# Fitting a minibinder to a MarR family regulator

A histidine, able both to form hydrogen bonds and to offer a flat ring to its neighbours, sits amid the methionines and lysines of this binding site. It belongs to the target, a MarR family transcriptional regulator from Eubacteriales, against which variants of a 67-residue helical minibinder were compared. All structures here were modelled, so every binding effect is a prediction rather than a measurement.

Target sequence: MHFARYGLSSAKFNALIHLYMAGDRGLTQSELGNKVMVSRPTISGLIERLEKEDLVLRNTDPADKRVFRVCLTNRAFVLMHAFLPVHNDYMHKVMLTLDRHEKEALISLLEKIKKGLERV

Starting binder: MTEEKAREIMRTVSDVLAALGVRSQEVAFALFAAVFDVYEEDNPEEASPELFTRMSVEGMDYFASLQ

Computed backbone of the complex, before any changes:
């Protein structure tokens, strides 16, 4: 798996990508746990590890100071900003195995399978 | 291919993969990339790495919701 090439585990990558997309607002612990599809104890431990690595921080929610929002640090933003183009480019290069017509055929076949599933 | 159609096809990819018991995020991302490649050929001025990232995260969130 190419994620390991940048020192990111699958769980860390999932958390960081969602926080990257959330921007300056960040996500609550609950929202992040739902996105990464892990239990509350598991997500709490992941956040703690990311904090220790200086990849995330917690801010109070301006609308409700009892709520903490998890946000990327500047260091994590720089990491993700550099990583995402490389990750995306890798996926596109894998798909260069197929030309345009082959990609269209693949899509058409997937749509046919989808219709088949609807009949059962 | 329009942006809305590409998003619809990414949901179809996710539906089919989930129905077949495929949980691999790497497989889903690869197929999303194929869909986006076709979109990009039709819409070179609109396509960008940023758009692919947004669309693929949306597709992956949907894929995860089916698990």
């Amino acid at each position: 798996m190419h994620f390991a090439r940048y020192g990111l585990s699958s769980a860390k990558f999932n958390a960081l990508i969602h926080l990257y997309m959330a921007g300056d607002r960040g996500l609550t612990q609950s929202e992040l746990g739902n996105k990464v599809m892990v239990s509350r104890p598991t997500i709490s431990g992941l956040i703690e590890r990311l904090e220790k690595e200086d990849l995330v921080l917690r801010n109070t929610d301006p609308a409700d100071k009892r709520v903490f929002r998890v946000c990327l640090t500047n260091r994590a933003f720089v990491l993700m900003h550099a990583f995402l183009p490389v990750h995306n480019d890798y996926m596109h290069k894998v798909m260069l195995t197929l030309d345009r017509h082959e990609k269209e055929a693949l899509i058409s076949l997937l749509e046919k399978i989808k219709k088949g599933l609807e009949r059962v | 291919m329009t942006e809305e159609k590409a998003r619809e096809i990414m949901r179809t990819v996710s539906d089919v993969l989930a129905a077949l018991g495929v949980r691999s995020q790497e497989v889903a991302f690869a197929l999303f990339a194929a869909v986006f490649d076709v979109y990009e050929e039709d819409n070179p001025e609109e396509a960008s790495p940023e758009l692919f990232t947004r669309m693929s995260v949306e597709g992956m969130d949907y894929f995860a919701s089916l698990q």

In the starting model, the binder's first helix lay along the target from Ile107 to Leu117. Its second helix crossed that histidine, target His92, along with Met91 and Met95, and presented acidic side chains to target Arg100 and Lys103. The third helix reached from target Asn88 to Lys35 and Met37.

Each round made one replacement in the binder and compared the result with the baseline, meaning the best design up to that point.

## Round 1: Asp37Glu

Weaker binding to the target was computed for Asp37Glu, and the starting design remained the baseline. On helix 2, the aspartate had formed a hydrogen bond with target His92 and a salt bridge with Lys103. Glutamate kept both and also leaned against His92 and Met95, so the contacts alone did not explain the loss. Its extra methylene may have made the same partners harder to hold without strain.

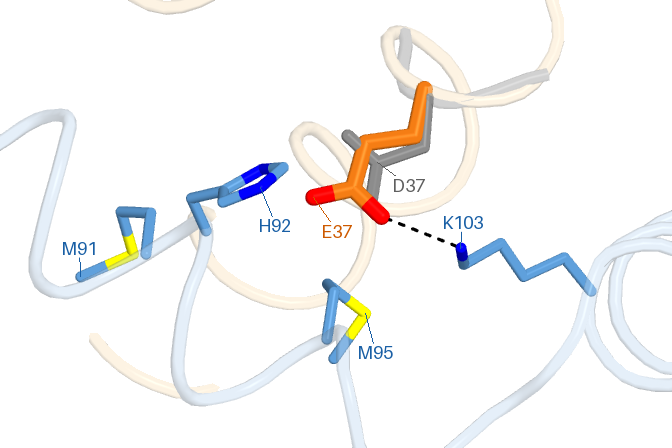
Asp37Glu, with the old side chain in gray, the new one in orange, and target Met91, His92, Met95 and Lys103 in blue. Each close-up shows one of several predicted models, with close polar atoms joined by dashes; the description keeps to bonds found in a majority of the models.

## Round 2: Thr53Asp

Relative to the baseline, Thr53Asp made the predicted interaction neither stronger nor weaker, and it was not kept. Both side chains hydrogen-bonded from helix 3 to target Asn88, which may have been what mattered. Aspartate also met target Met21, and binder Glu26 reached target His2, without evident benefit.

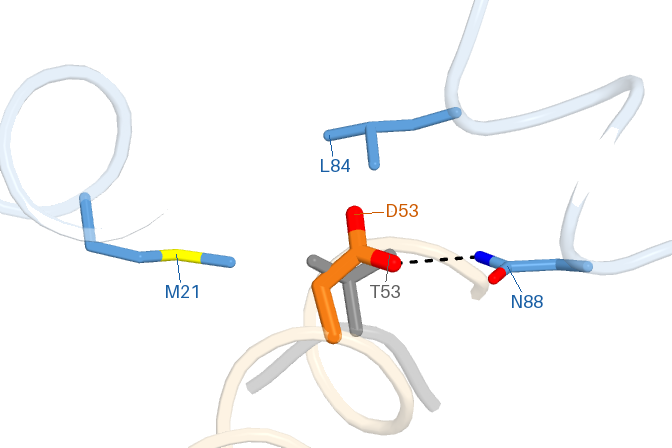
Thr53Asp beside target Met21, Leu84 and Asn88.

## Round 3: Phe29Met

With Phe29Met, predicted binding stayed about where it was, so phenylalanine remained. Either residue rested against target Met91 from helix 2, while binder Thr53 picked up target Ile17 in the variant. A flexible hydrophobic chain apparently served as well as the ring.

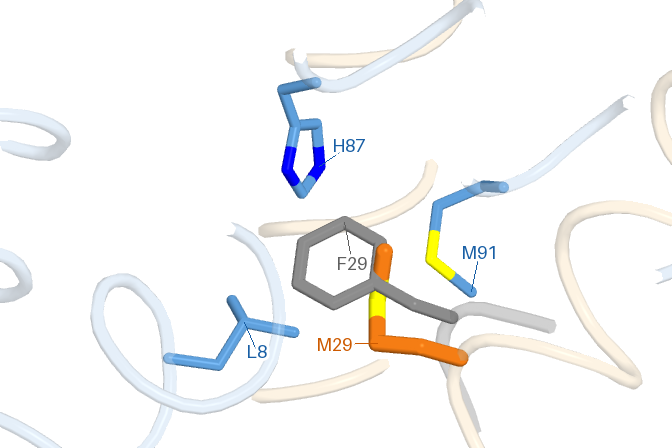
Phe29Met with target Leu8, His87 and Met91.

## Round 4: Gln25Lys

Modelling Gln25Lys suggested unchanged binding, and the baseline stood. The glutamine, early in helix 2, had only grazed target Ser10 and Asn14, and lysine found no lasting partner. There seemed to be little to lose and nothing for the new charge to pair with.

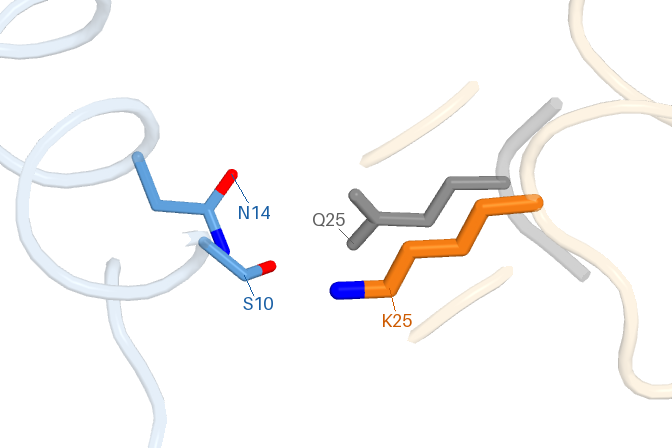
Gln25Lys with target Ser10 and Asn14.

## Round 5: Phe29Trp

Phe29Trp yielded a binder predicted to grip the target more firmly, and it became the baseline. Where phenylalanine had contacted target Met91, tryptophan also reached Phe13 and His87. Along helix 2, binder Ala30 and Ala33 gained contact with target Met95 and His92, respectively. The broad indole ring probably filled space between target helices that neither phenylalanine nor methionine could span, burying more nonpolar surface.

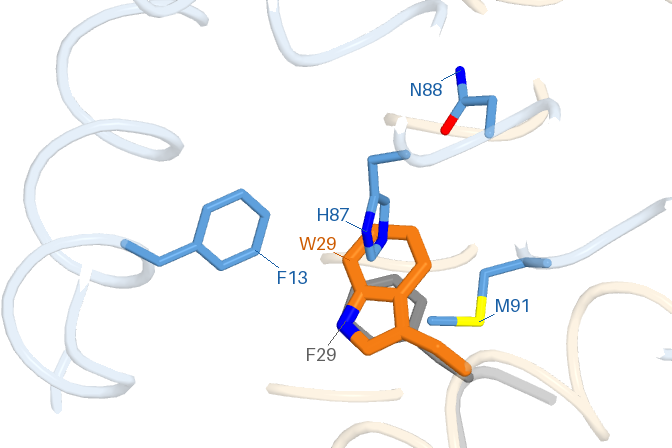
Phe29Trp among target Phe13, His87, Asn88 and Met91.

## Round 6: Pro49Asp

Tighter binding was computed for Pro49Asp, which joined Trp29 in the baseline. Proline, near the start of helix 3, had only brushed target Asn88, whereas aspartate settled against it. A small polar group plausibly suited that amide neighbour. Aspartate also tends to stabilize the amino end of a helix, so part of the benefit may have arisen within the binder.

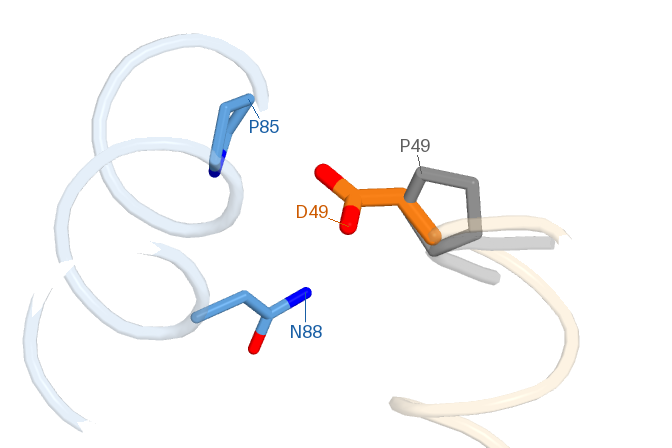
Pro49Asp beside target Pro85 and Asn88.

## Round 7: Ala19Gly

Ala19Gly left the modelled interaction about as strong as the baseline's and was set aside. Removing the methyl group loosened the contact of helix 1 with target Leu117, and the salt bridge from binder Lys5 to target Glu111 disappeared. Neither loss seemed to cost much.

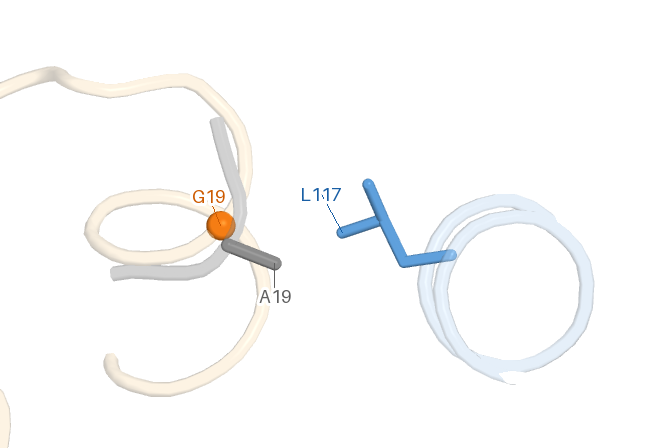
Ala19Gly next to target Leu117.

## Round 8: Gln67Asn

Predicted binding held steady with Gln67Asn, which was not carried forward. The binder's last residue had made only glancing contact with target Met37, and the shorter amide made no consistent contact at all. A loosely engaged chain end would be expected to tolerate such a change.

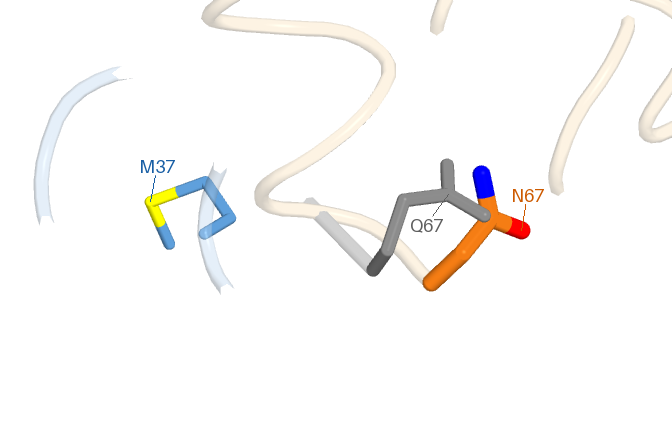
Gln67Asn with target Met37.

## Round 9: Gln25Pro

The calculation for Gln25Pro pointed to unchanged binding, and glutamine stayed. In this baseline it hydrogen-bonded to target Asn14, while proline merely skimmed Ser10 and Asn14. Binder Trp29 also lost a contact it had with target Ile17, and binder Thr53 gained one with target Leu84. Together with the lysine result, this suggested that position 25 made few demands on its side chain.

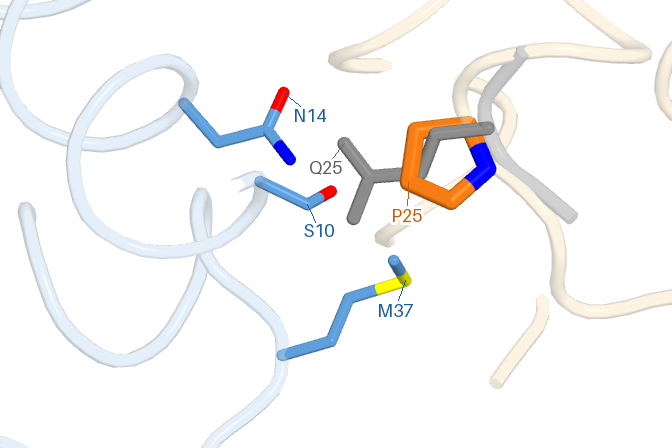
Gln25Pro with target Ser10, Asn14 and Met37.

## Round 10: Asp15Glu

Asp15Glu gave a binder expected to hold the target about as firmly as the baseline did, and it was not adopted. On helix 1, aspartate had both lain against target Lys114 and formed a salt bridge with it. Glutamate retained only the bridge, perhaps because a long, flexible lysine could meet either acid.

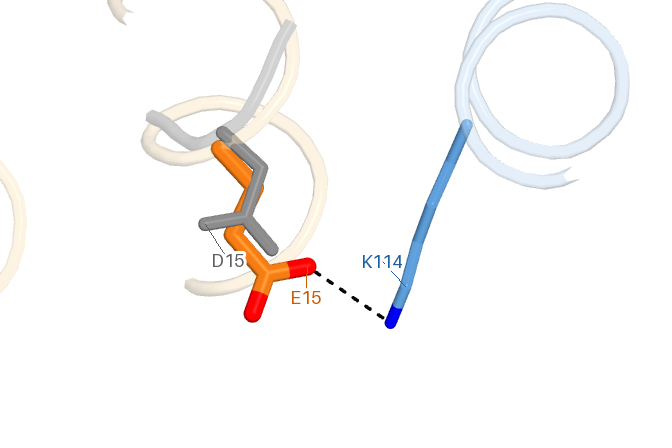
Asp15Glu beside target Lys114.

## Round 11: Asp37Ser

For Asp37Ser the computed result was weaker binding, so aspartate was retained. Serine still touched target Lys103 and hydrogen-bonded to it, but gave up the salt bridge and the bond to His92. Other contacts shifted both ways: binder Arg23 gained a hydrogen bond to the backbone of target Met37, for example, while binder Ala30 left target Met95. Serine probably lacked the necessary charge and reach, whereas glutamate had been too long.

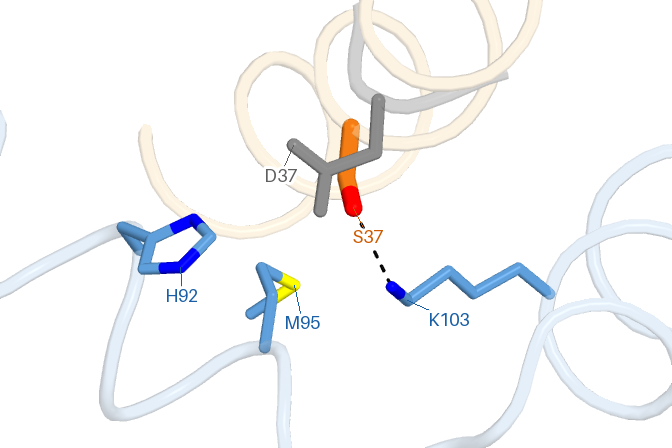
Asp37Ser with target His92, Met95 and Lys103.

## Round 12: Glu26Leu

Compared with the baseline, Glu26Leu neither strengthened nor weakened the predicted interaction, and it was dropped. From helix 2, glutamate had hydrogen-bonded to the backbone of target Met1 and His2 and touched Phe3 and Met91. Leucine lost those bonds but lay against His2, Phe3 and Met91. Nonpolar contact may have compensated, or bonds to a chain end may have been worth little.

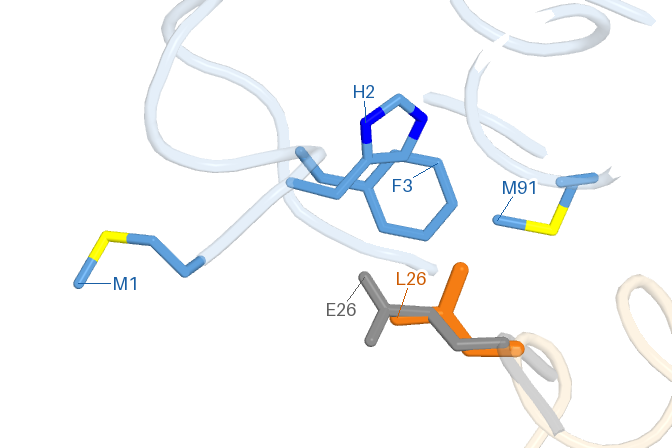
Glu26Leu among target Met1, His2, Phe3 and Met91.

## Round 13: Phe63Leu

With Phe63Leu, modelled binding stayed put, as did the baseline. Neither side chain engaged the target consistently from this spot late in helix 3, which probably explained the indifference.

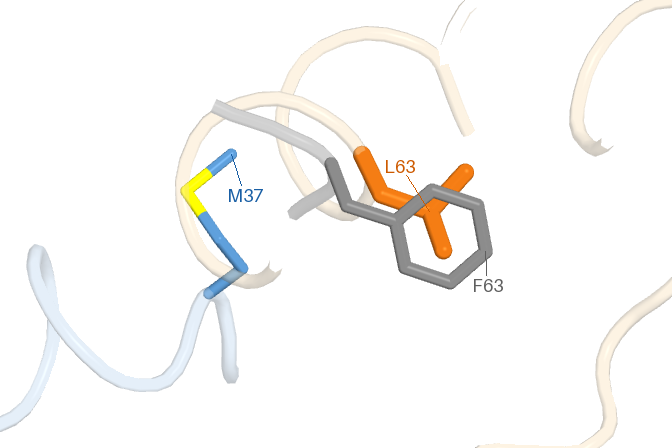
Phe63Leu with target Met37.

## Round 14: Glu41Asp

Evaluating Glu41Asp suggested no real change in predicted binding, and glutamate remained. Both acids lay against target Arg100 from helix 2 and formed a salt bridge with it. The arginine seemed able to accommodate either length.

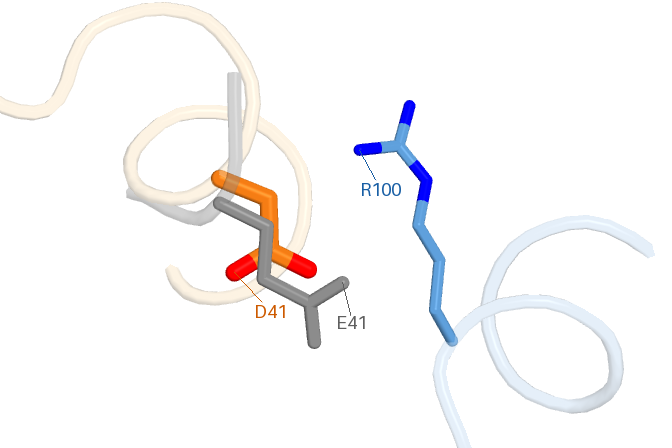
Glu41Asp beside target Arg100.

## Round 15: Asp37Glu

Asp37Glu, now made alongside Trp29 and Asp49, yielded a binder predicted to grip less firmly, and it was rejected again. Glutamate preserved the hydrogen bond to target His92 and the salt bridge to Lys103. However, binder Ala30 lost contact with target Met95, and binder Ala33 and Phe36 with target His92. The longer acid may have kept its own partners at the price of nudging helix 2 away.

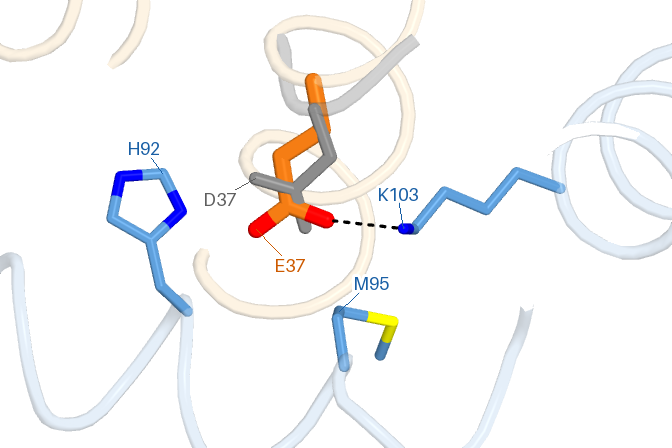
Asp37Glu with target His92, Met95 and Lys103.

## Round 16: Asp49Ile

Weaker binding was computed for Asp49Ile, and aspartate stayed. Isoleucine touched target Pro85 in place of Asn88, while binder Asp15, Ala30 and Ala33 lost close contact with target Lys114, Met95 and His92, respectively. Both isoleucine and proline had now ranked below aspartate, consistent with a preference for a polar residue facing Asn88.

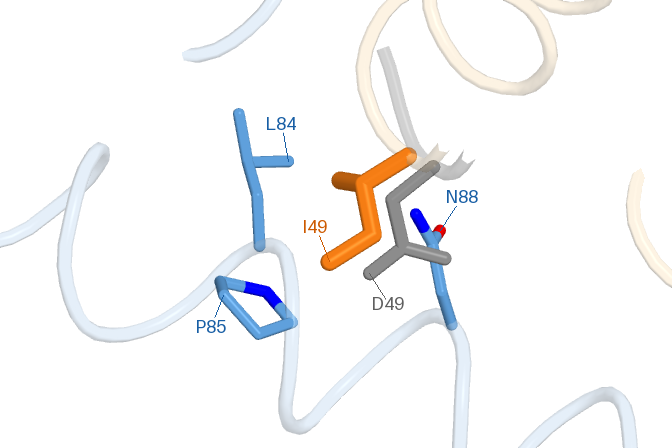
Asp49Ile with target Leu84, Pro85 and Asn88.

## Round 17: Met60Leu

Relative to the baseline, Met60Leu made the predicted interaction stronger, and it was carried forward. Its own contacts did not explain the gain: methionine had grazed target Asn14, and leucine only grazed His18.

Elsewhere, binder Arg23 gained a hydrogen bond to the backbone of target Met37, binder Glu26 gained one to target Ser10, and binder Thr53 met target Leu84. In exchange, binder Gln25 lost its bond to target Asn14, and binder Ala30 and Val57 parted from target Met95 and His18. Leucine may have altered how helix 3 sat within the binder, and thereby the surface presented to the target.

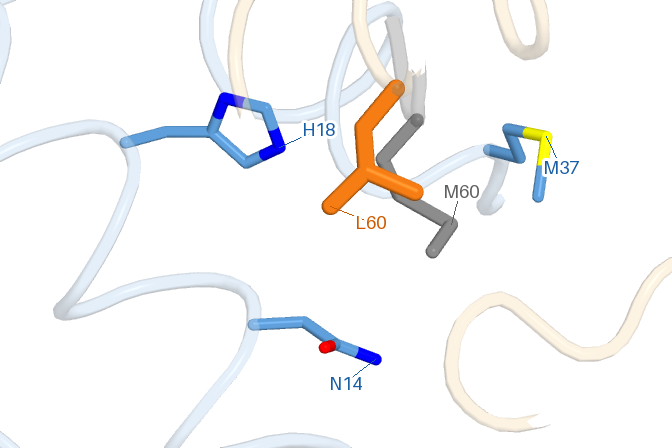
Met60Leu with target Asn14, His18 and Met37.

## Round 18: Trp29Phe

Predicted binding went down with Trp29Phe, so tryptophan was kept. The smaller ring still met target His87 and Met91 but no longer reached Phe13 or Ile17. Binder Gln25 gained a hydrogen bond to the backbone of target Val36, while other contacts lapsed, including that of binder Asp49 with target Asn88. This reversal supported the inference that the reach of the indole mattered.

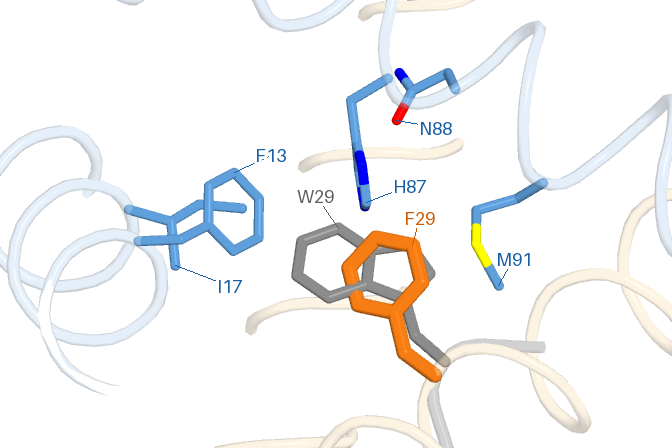
Trp29Phe among target Phe13, Ile17, His87, Asn88 and Met91.

## Round 19: Asp15Glu

Modelling Asp15Glu with Leu60 present again suggested unchanged binding, and the baseline held. As before, glutamate kept the salt bridge to target Lys114 without the close side-chain contact that aspartate had made. That contact apparently added little.

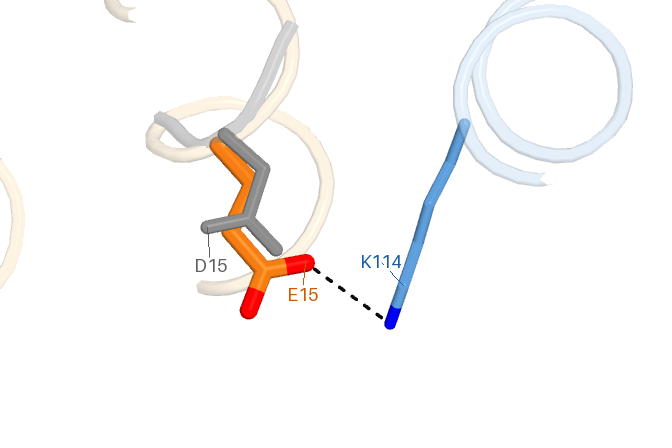
Asp15Glu next to target Lys114.

## The final design

The best design overall was that of round 17, which carried Phe29Trp, Pro49Asp and Met60Leu. It ranked far above the start in predicted binding, and its interface was modelled with confidence.

Final binder: MTEEKAREIMRTVSDVLAALGVRSQEVAWALFAAVFDVYEEDNPEEASDELFTRMSVEGLDYFASLQ

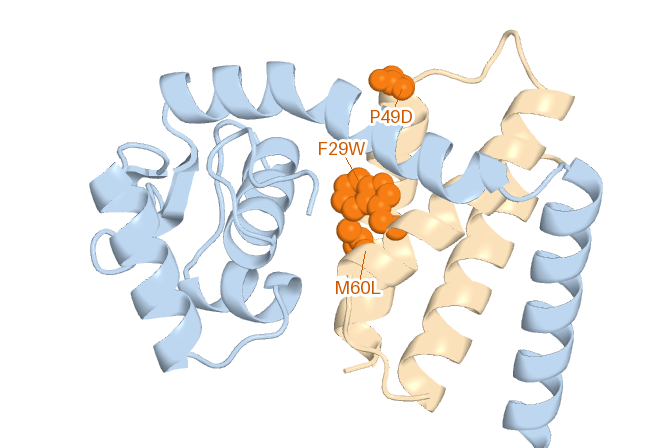
The whole final complex, with the target in pale blue, the binder in pale orange, and binder Trp29, Asp49 and Leu60 as orange spheres.

## What this target wants from a binder

The predictions favored two anchors on helix 2. Position 29 did best with tryptophan, broad enough to span target Phe13, Ile17, His87 and Met91. Position 37 did best with aspartate, a short acid linking target His92 and Lys103. On helix 3, they favored aspartate at 49, beside target Asn88, and leucine at 60, whose effect was probably indirect.

Around these, binder Val16, Val35 and Val57 covered hydrophobic target residues, and binder Asp61 paired with target His18 and Lys35, although none of them was varied. Either acid served at binder positions 15 and 41, opposite target Lys114 and Arg100, and positions 19, 25, 26, 53, 63 and 67 tolerated the replacements tried.

The predictions argued against a smaller hydrophobic residue at 29, a longer acid or a small neutral residue at 37, isoleucine or proline at 49, and methionine at 60.